Scientist: The binder covers a patch of strands and loops on a lipocalin-like domain-containing protein from Maribacter, where hydrophobic side chains and exposed backbone lie among glutamates.

The target sequence is MRYLFPFLFVMLLGCTDDDLNGDVIIHDIIGKWQLEATKISPGGIVDWTFVDDGVVYEFSKDGTLQLSKWEGCKAPVNGTFAIGEERLYLRFLCNSELYEPVYLISFEESKLILGFLGCIEECSYRFKKID

The starting design, a 94-residue minibinder, is DEDERPRRYRIRLTYQIDDGPKETILIPIRGSIDEVLDAILDALSERLSPEIVEKIREKLENEEPRKMERLKELIREYGDSGAPIILNENFPNV

Folding the sequences together gives this model.
Amino acid sequence: MRYLFPFLFVMLLGCTDDDLNGDVIIHDIIGKWQLEATKISPGGIVDWTFVDDGVVYEFSKDGTLQLSKWEGCKAPVNGTFAIGEERLYLRFLCNSELYEPVYLISFEESKLILGFLGCIEECSYRFKKID
Amino acid sequence: DEDERPRRYRIRLTYQIDDGPKETILIPIRGSIDEVLDAILDALSERLSPEIVEKIREKLENEEPRKMERLKELIREYGDSGAPIILNENFPNV
């Protein structure tokens, strides 16, 4: 048995950890999700406000993202996503400018809940699965 | 100091004066985080009277200092993300 492989084994364990973490979270959000409600608060508690014909987010297994629309951008918007420590990181170009919004991510009763981390009080977005 | 360093960021401000209509403005800022309040008030002075703008300054500085500190934290952390920092305000009795 050759001792040269112990270092390769350690490197493979590191890659496996990254792959496992990404695979688990990516599988949870893979597919199409349509915005159905928002909570936007200037302070204090607010209820969900229903959204008609909301934006569609599509998350693919290869880490690619499509947004059906984004204000000020040509539709559809294509980019990438990553997940770490209960955060969703988006990355896309809009008019040659890079956008990298970050959200807290959770699931509630089969709904995807995104909390925008660039919002002072609360900006929560609830999505229904549509495929 | 991080807050004195020039930056490029945007504030999406949605505000309501008393029971008036909600207004949303996008405020592009090229300056330090320490200048954010002045930049917001400059943008509002294009739409509102000087008397109302000064009442808003007093409210933001004296009644909402924690919210203004939170705004600076978000600019520090997410200001270069390309996405606007979102500030929602109600200004009653202005």
């Amino acid at each position: 048995m050759r001792y040269l492989f112990p270092f390769l084994f350690v490197m493979l364990l590191g890659c496996t950890d990254d792959d496992l973490n990404g695979d688990v979270i990516i599988h949870d959000i893979i597919g199409k999700w349509q915005l159905e409600a928002t909570k936007i608060s200037p302070g204090g508690i607010v209820d969900w406000t229903f959204v008609d014909d909301g934006v569609v987010y599509e998350f693919s297994k290869d880490g690619t993202l499509q947004l059906s629309k984004w204000e000020g951008c040509k539709a559809p918007v294509n980019g990438t996503f990553a997940i770490g420590e209960e955060r969703l990181y988006l990355r896309f170009l809009c008019n040659s400018e890079l956008y990298e919004p970050v959200y807290l991510i959770s699931f509630e009763e089969s709904k995807l809940i995104l909390g925008f981390l660039g919002c002072i009080e609360e900006c929560s977005y609830r999505f229904k699965k549509i495929d | 100091d991080e807050d004195e360093r020039p930056r490029r960021y945007r504030i999406r401000l949605t505000y309501q004066i008393d029971d008036g209509p909600k207004e949303t403005i996008l405020i592009p800022i090229r300056g330090s985080i320490d200048e954010v309040l002045d930049a917001i008030l400059d943008a509002l002075s294009e739409r509102l009277s000087p008397e109302i703008v000064e009442k808003i300054r007093e409210k933001l500085e004296n009644e909402e200092p924690r919210k203004m500190e939170r705004l600076k934290e978000l600019i520090r952390e997410y200001g270069d993300s390309g996405a606007p920092i979102i500030l929602n305000e109600n200004f009653p009795n202005v």

How do they meet?

Colleague: The binder's third helix and third strand lie against the target's loop from L117 to E121 and reach target P42. The binder loop between them runs past target E100 and P101, and arginines on the binder's first strand meet target E71, E97 and Y99. Every structure and outcome here is computed, with nothing measured.

Scientist: The first trial is A83W, in that binder loop, where the alanine rests against target P101. What happens?

Colleague: It ranks far worse than the start. The tryptophan reaches target W70, Y99, P101 and F116, but binder Y78 loses target V102. The large ring probably gains its contacts by displacing its surroundings.

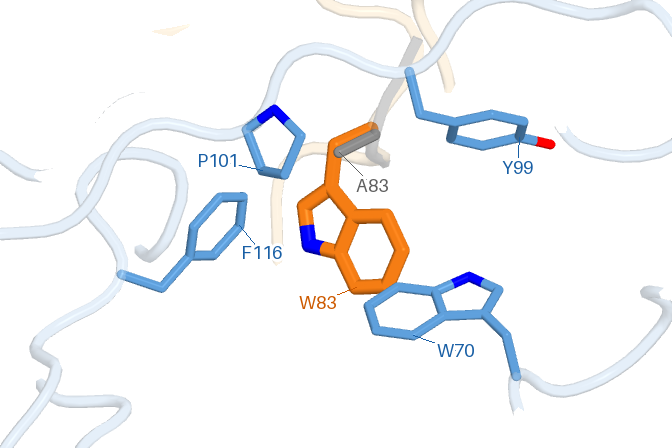
A83W near target W70, Y99, P101 and F116, with the old side chain gray, the new one orange and target residues blue. Here and below, any dashes link polar atoms that lie close in one sampled model; some don't hold up in repeat predictions, and the text doesn't count them.

Scientist: What about L74K, in the third helix? The leucine lies against target G118, C119 and I120.

Colleague: That is predicted to bind better and becomes the current lead. The lysine keeps touching target I120 and hydrogen-bonds to the backbone of L117, while binder I85 also gains I120. Lysine seems suited to this exposed loop, offering a hydrocarbon stem for the isoleucine and an amine for a backbone carbonyl.

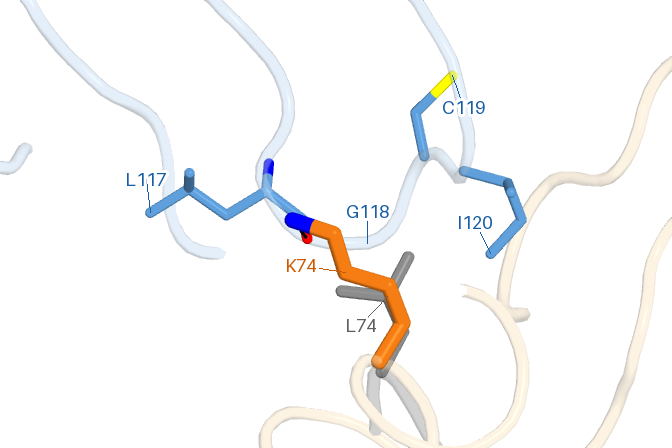
L74K beside target L117, G118, C119 and I120.

Scientist: Next is S81E, in the binder loop. The serine makes a backbone-to-backbone hydrogen bond with target E100.

Colleague: The calculation strongly disfavors it. The bond disappears, and the glutamate only grazes target E100 and V102. Repulsion between the neighboring acids may push the loop away.

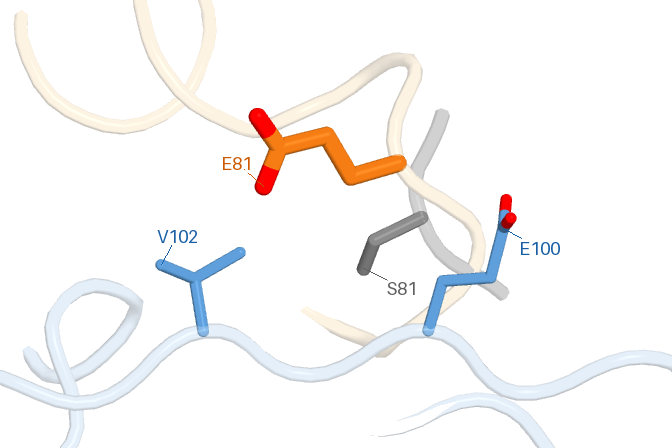
S81E with target E100 and V102.

Scientist: Now P65R, Y78L, P84N and L87V together. In the helix, P65 has no lasting target contact, while Y78 meets target V102, L117 and G118. P84 in the loop brushes target F116 and G118, and L87 in the third strand touches target I120.

Colleague: The combination ranks far below the current lead. Binder L78 retains only target L117, and the other mutated positions behave much as before. Binder I85 also loses target G118 and I120, and binder I86 loses C123. The interface seems to loosen, but this trial cannot assign blame to one mutation.

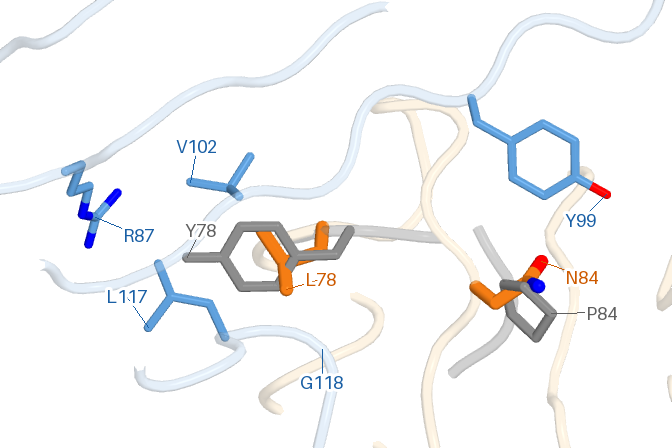
Y78L and P84N near target R87, Y99, V102, L117 and G118.

Scientist: And G82M, A83F, P84W and I86W? G82 skims target L98 and Y99, A83 meets P101, and P84 skims F116 and G118. I86, in the third strand, sits against target F116, C119 and C123 and bonds through its backbone to G118 and I120.

Colleague: This is expected to be a much weaker binder. The prediction finds no reliable placement on the target, so there are no new contacts to read. So much added bulk plausibly overcrowds this stretch.

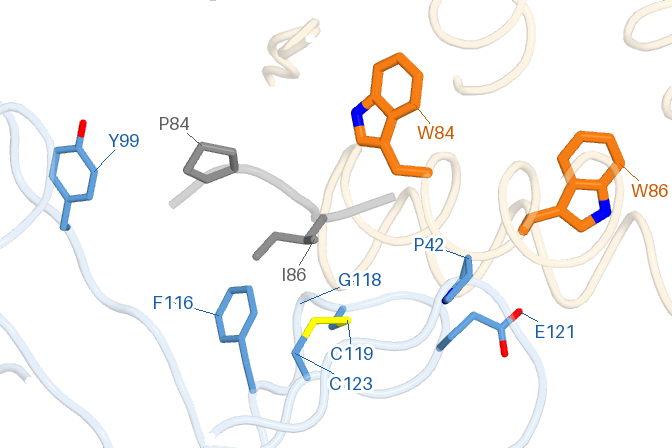
I86W and P84W laid onto the earlier design's pose, near target P42, Y99, F116, G118, C119, E121 and C123.

Scientist: What does I86T do alone, given those side-chain contacts and backbone bonds?

Colleague: It ranks about the same, so the current lead stays. Threonine keeps the backbone bonds and touches target C119 and C123, though F116 is lost and binder I85 slips off G118 and I120. A smaller beta-branched residue can apparently preserve the strand pairing, which may matter more than reaching F116.

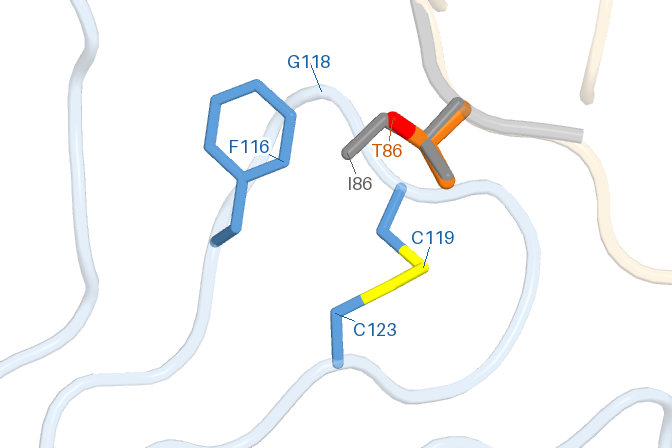
I86T with target F116, G118, C119 and C123.

Scientist: Take I85S, L87W and N90T, all in the third strand. I85 contacts target G118 and I120, L87 contacts I120, and N90 contacts P42.

Colleague: Together they are expected to reduce affinity sharply, and the binder's position becomes uncertain. Removing one hydrophobic side chain while enlarging another could disrupt the fit around target I120, though the effects cannot be separated.

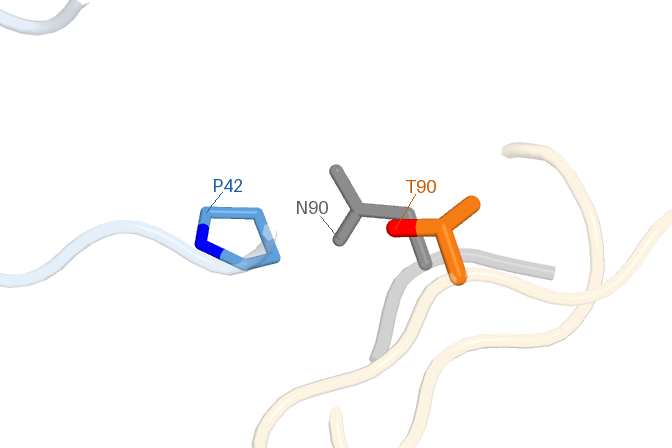
N90T next to target P42.

Scientist: Then come A83L, P84Y, I86P and N88E. The first three have the contacts already described, and N88, in the third strand, leans on target P42.

Colleague: These are heavily disfavored, again without a trustworthy arrangement of the complex. Proline has no backbone NH, so I86P is a plausible obstacle to strand pairing, but the other mutations may contribute too.

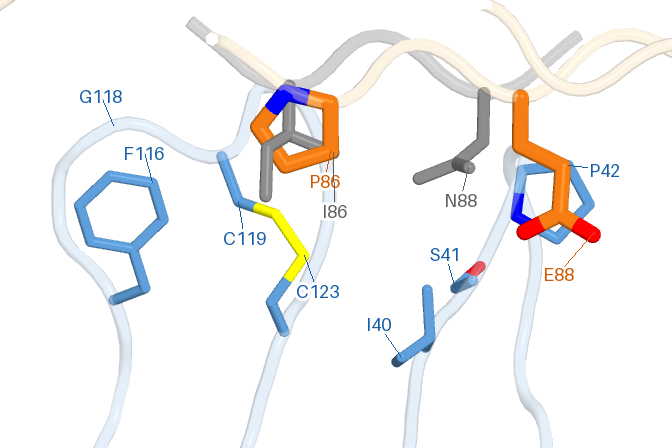
I86P and N88E near target I40, S41, P42, F116, G118, C119 and C123.

Scientist: How does Y78L fare by itself? The tyrosine spans target V102, L117 and G118.

Colleague: Predicted binding is far worse. Leucine reaches only target L117, which suggests that the ring's length and breadth are needed to cover this patch. This mutation could account for the earlier combination's drop, although that doesn't clear its companions.

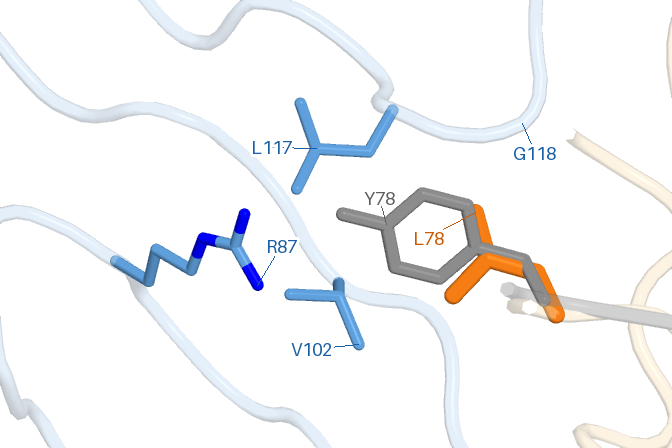
Y78L near target R87, V102, L117 and G118.

Scientist: Consider K67R, in the third helix. The lysine hydrogen-bonds to target P42's backbone, lies against I120 and E121, and forms a salt bridge with E121.

Colleague: It ranks worse than the current lead. Arginine keeps the hydrogen bond and salt bridge, but both it and binder I85 lose target I120. The broader charged tip may disturb the local fit in this design.

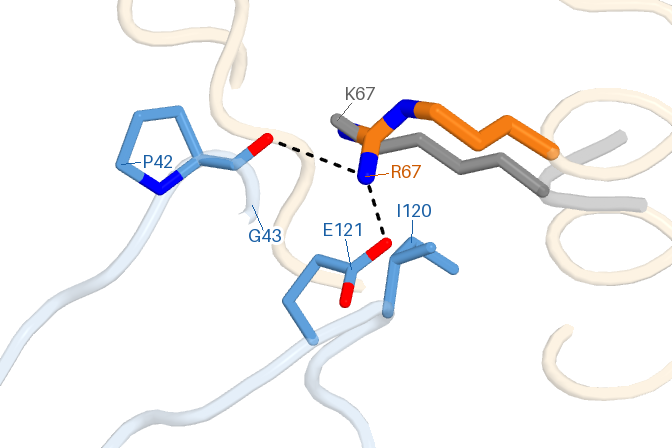
K67R with target P42, G43, I120 and E121.

Scientist: What of R70Y, I85V and N88L? R70 touches target I120 from the helix, I85 touches G118 and I120, and N88 touches P42.

Colleague: A weaker binder is expected. Binder Y70 and V85 contact target I120, with V85 missing G118. Binder L88 reaches target I40 as well as P42, but binder N90 loses P42. Elsewhere, binder R8 bonds to target L98's backbone and binder S81 settles against E100. These mixed changes offer no clear explanation.

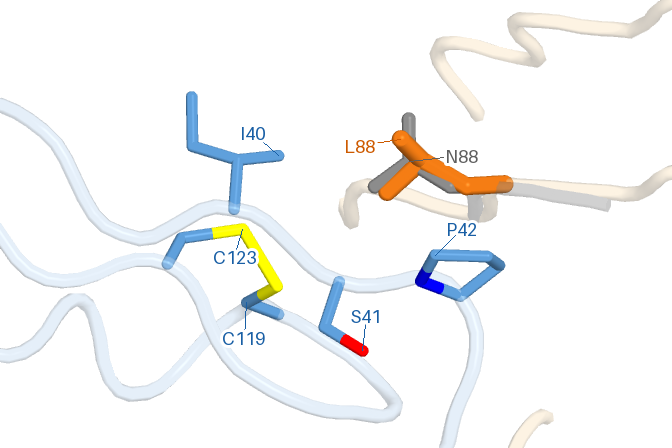
N88L near target I40, S41, P42, C119 and C123.

Scientist: And N88W alone, replacing that asparagine against target P42?

Colleague: The calculation disfavors it by a wide margin. Tryptophan touches target I40 and P42, and binder R8 gains a salt bridge with target E97, but binder N90 again loses P42. As with leucine, a larger side chain here may shift the end of the strand.

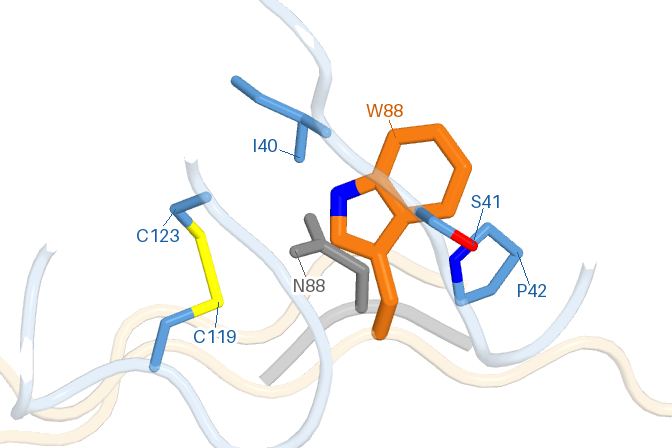
N88W beside target I40, S41, P42, C119 and C123.

Scientist: Next, A83G removes the methyl group that meets target P101.

Colleague: That ranks much worse. Glycine loses target P101 and makes only glancing contact with Y99, and it may also loosen the loop. Since tryptophan fares poorly too, the site seems to need a small side chain.

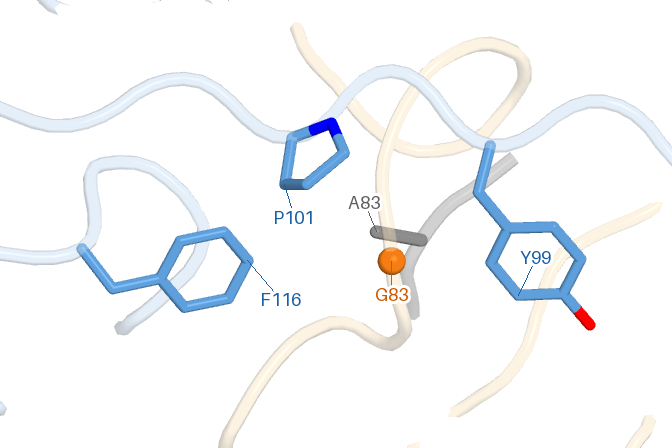
A83G with target Y99, P101 and F116.

Scientist: Here are I85L, N88P and E89M, in the third strand. I85 meets target G118 and I120, N88 meets P42, and E89 just brushes P42.

Colleague: They are expected to enhance affinity, and all three enter the current lead. Binder P88 nestles against target I40, S41 and P42, without costing binder N90 its contact. L85 keeps target G118, M89 stays peripheral, and both L85 and binder K67 are now off target I120. Proline's compact, rigid ring may suit this spot, but its contribution isn't isolated.

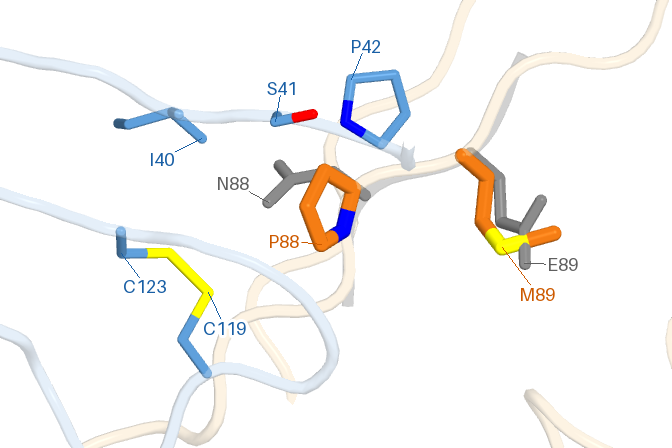
N88P and E89M near target I40, S41, P42, C119 and C123.

Scientist: Does L87F change things? The leucine rests on target I120.

Colleague: Predicted binding is essentially unchanged, so leucine stays. Phenylalanine also meets target I120, and binder Y78 picks up target G118. The larger ring finds no new partner, which may be why it adds nothing.

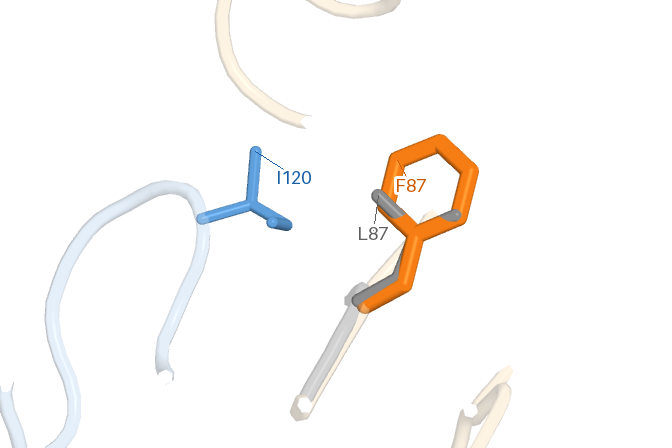
L87F against target I120.

Scientist: Now K22E, E35D, S81T and L87V. K22, in a loop, and E35, in the first helix, have no persistent target contacts. S81 has its backbone bond to target E100, and L87 touches I120.

Colleague: The calculation favors this set, which becomes the current lead. Binder T81 keeps the bond and adds side-chain contact with target E100, while V87 retains I120 and E22 and D35 still lack steady contacts. Binder K67, K74 and Y78 gain contact with target I120, C119 and G118, respectively. Threonine may fit snugly without the repulsion suspected for glutamate, though the credit belongs to the set.

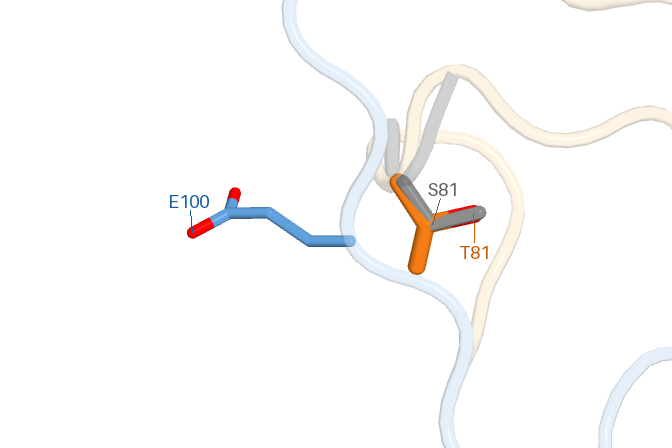
S81T beside target E100.

Scientist: What does K67R do in this design? The lysine bonds to target P42's backbone, touches I120 and pairs with E121.

Colleague: This time it ranks about level, and lysine remains. Arginine preserves all those interactions, including the I120 contact it lost before. Its effect apparently depends on the surrounding residues, but neither trial favors it.

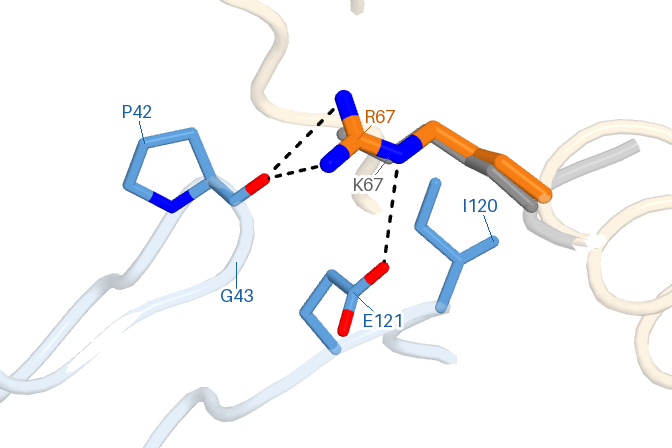
K67R near target P42, G43, I120 and E121.

Scientist: And R70K? In the current lead, this helix arginine hydrogen-bonds to target I120's backbone and forms a salt bridge with E121.

Colleague: The calculation shows no clear preference, so arginine is kept. Lysine takes over the salt bridge but loses the backbone bond, and binder K67 loses its own bridge to target E121. Perhaps one positive partner for that glutamate is enough.

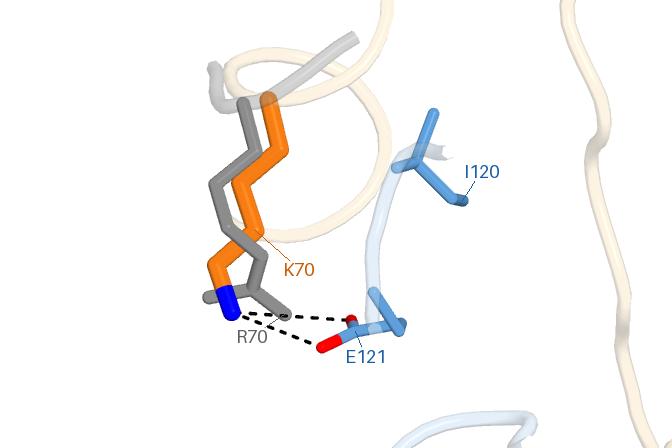
R70K with target I120 and E121.

Scientist: Which design comes out best overall?

Colleague: The one carrying K22E, E35D, L74K, S81T, I85L, L87V, N88P and E89M. It ranks far better than the start, and its predicted interface is confident.

Its sequence is DEDERPRRYRIRLTYQIDDGPEETILIPIRGSIDDVLDAILDALSERLSPEIVEKIREKLENEEPRKMERLKEKIREYGDTGAPLIVPMNFPNV

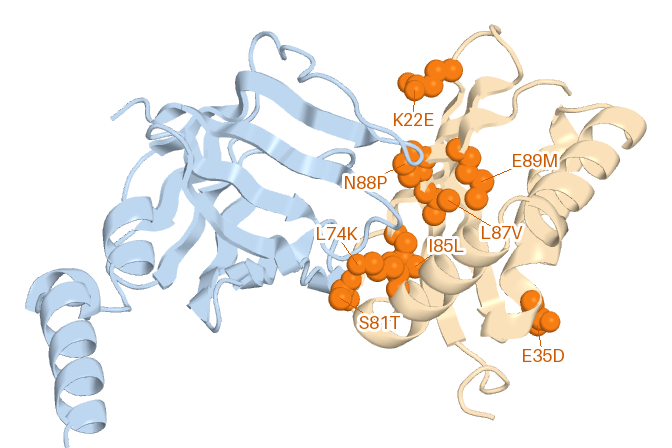
The whole final complex, with the target pale blue, the binder pale orange and side chains that differ from the start as orange spheres.

Scientist: So what does this target want from a binder?

Colleague: The predictions favor a close fit around the target's L117 to E121 loop. Binder position 86 pairs its backbone with target G118 and I120, with either isoleucine or threonine. Hydrophobic residues at binder 71, 85 and 87 line that loop, and 87 tolerates several sizes. Lysine at binder 74 reaches target L117's backbone, while positive residues at 67 and 70 face target E121.

Around that center, they favor tyrosine at binder 78 across target V102 and L117, alanine at 83 against P101, and a small neutral residue at 81 beside E100. Proline at 88 fits target I40 to P42, though it is supported only in combination. Binder R10 and R12 meet target Y99 and E71, but no trial tests them.

The predictions argue against glutamate at binder 81, leucine at 78, glycine or tryptophan at 83, tryptophan at 88, and several bulky replacements at once along the binder's loop and third strand. Extra contacts from a large side chain can come with worse predicted binding, especially when its neighbors lose theirs.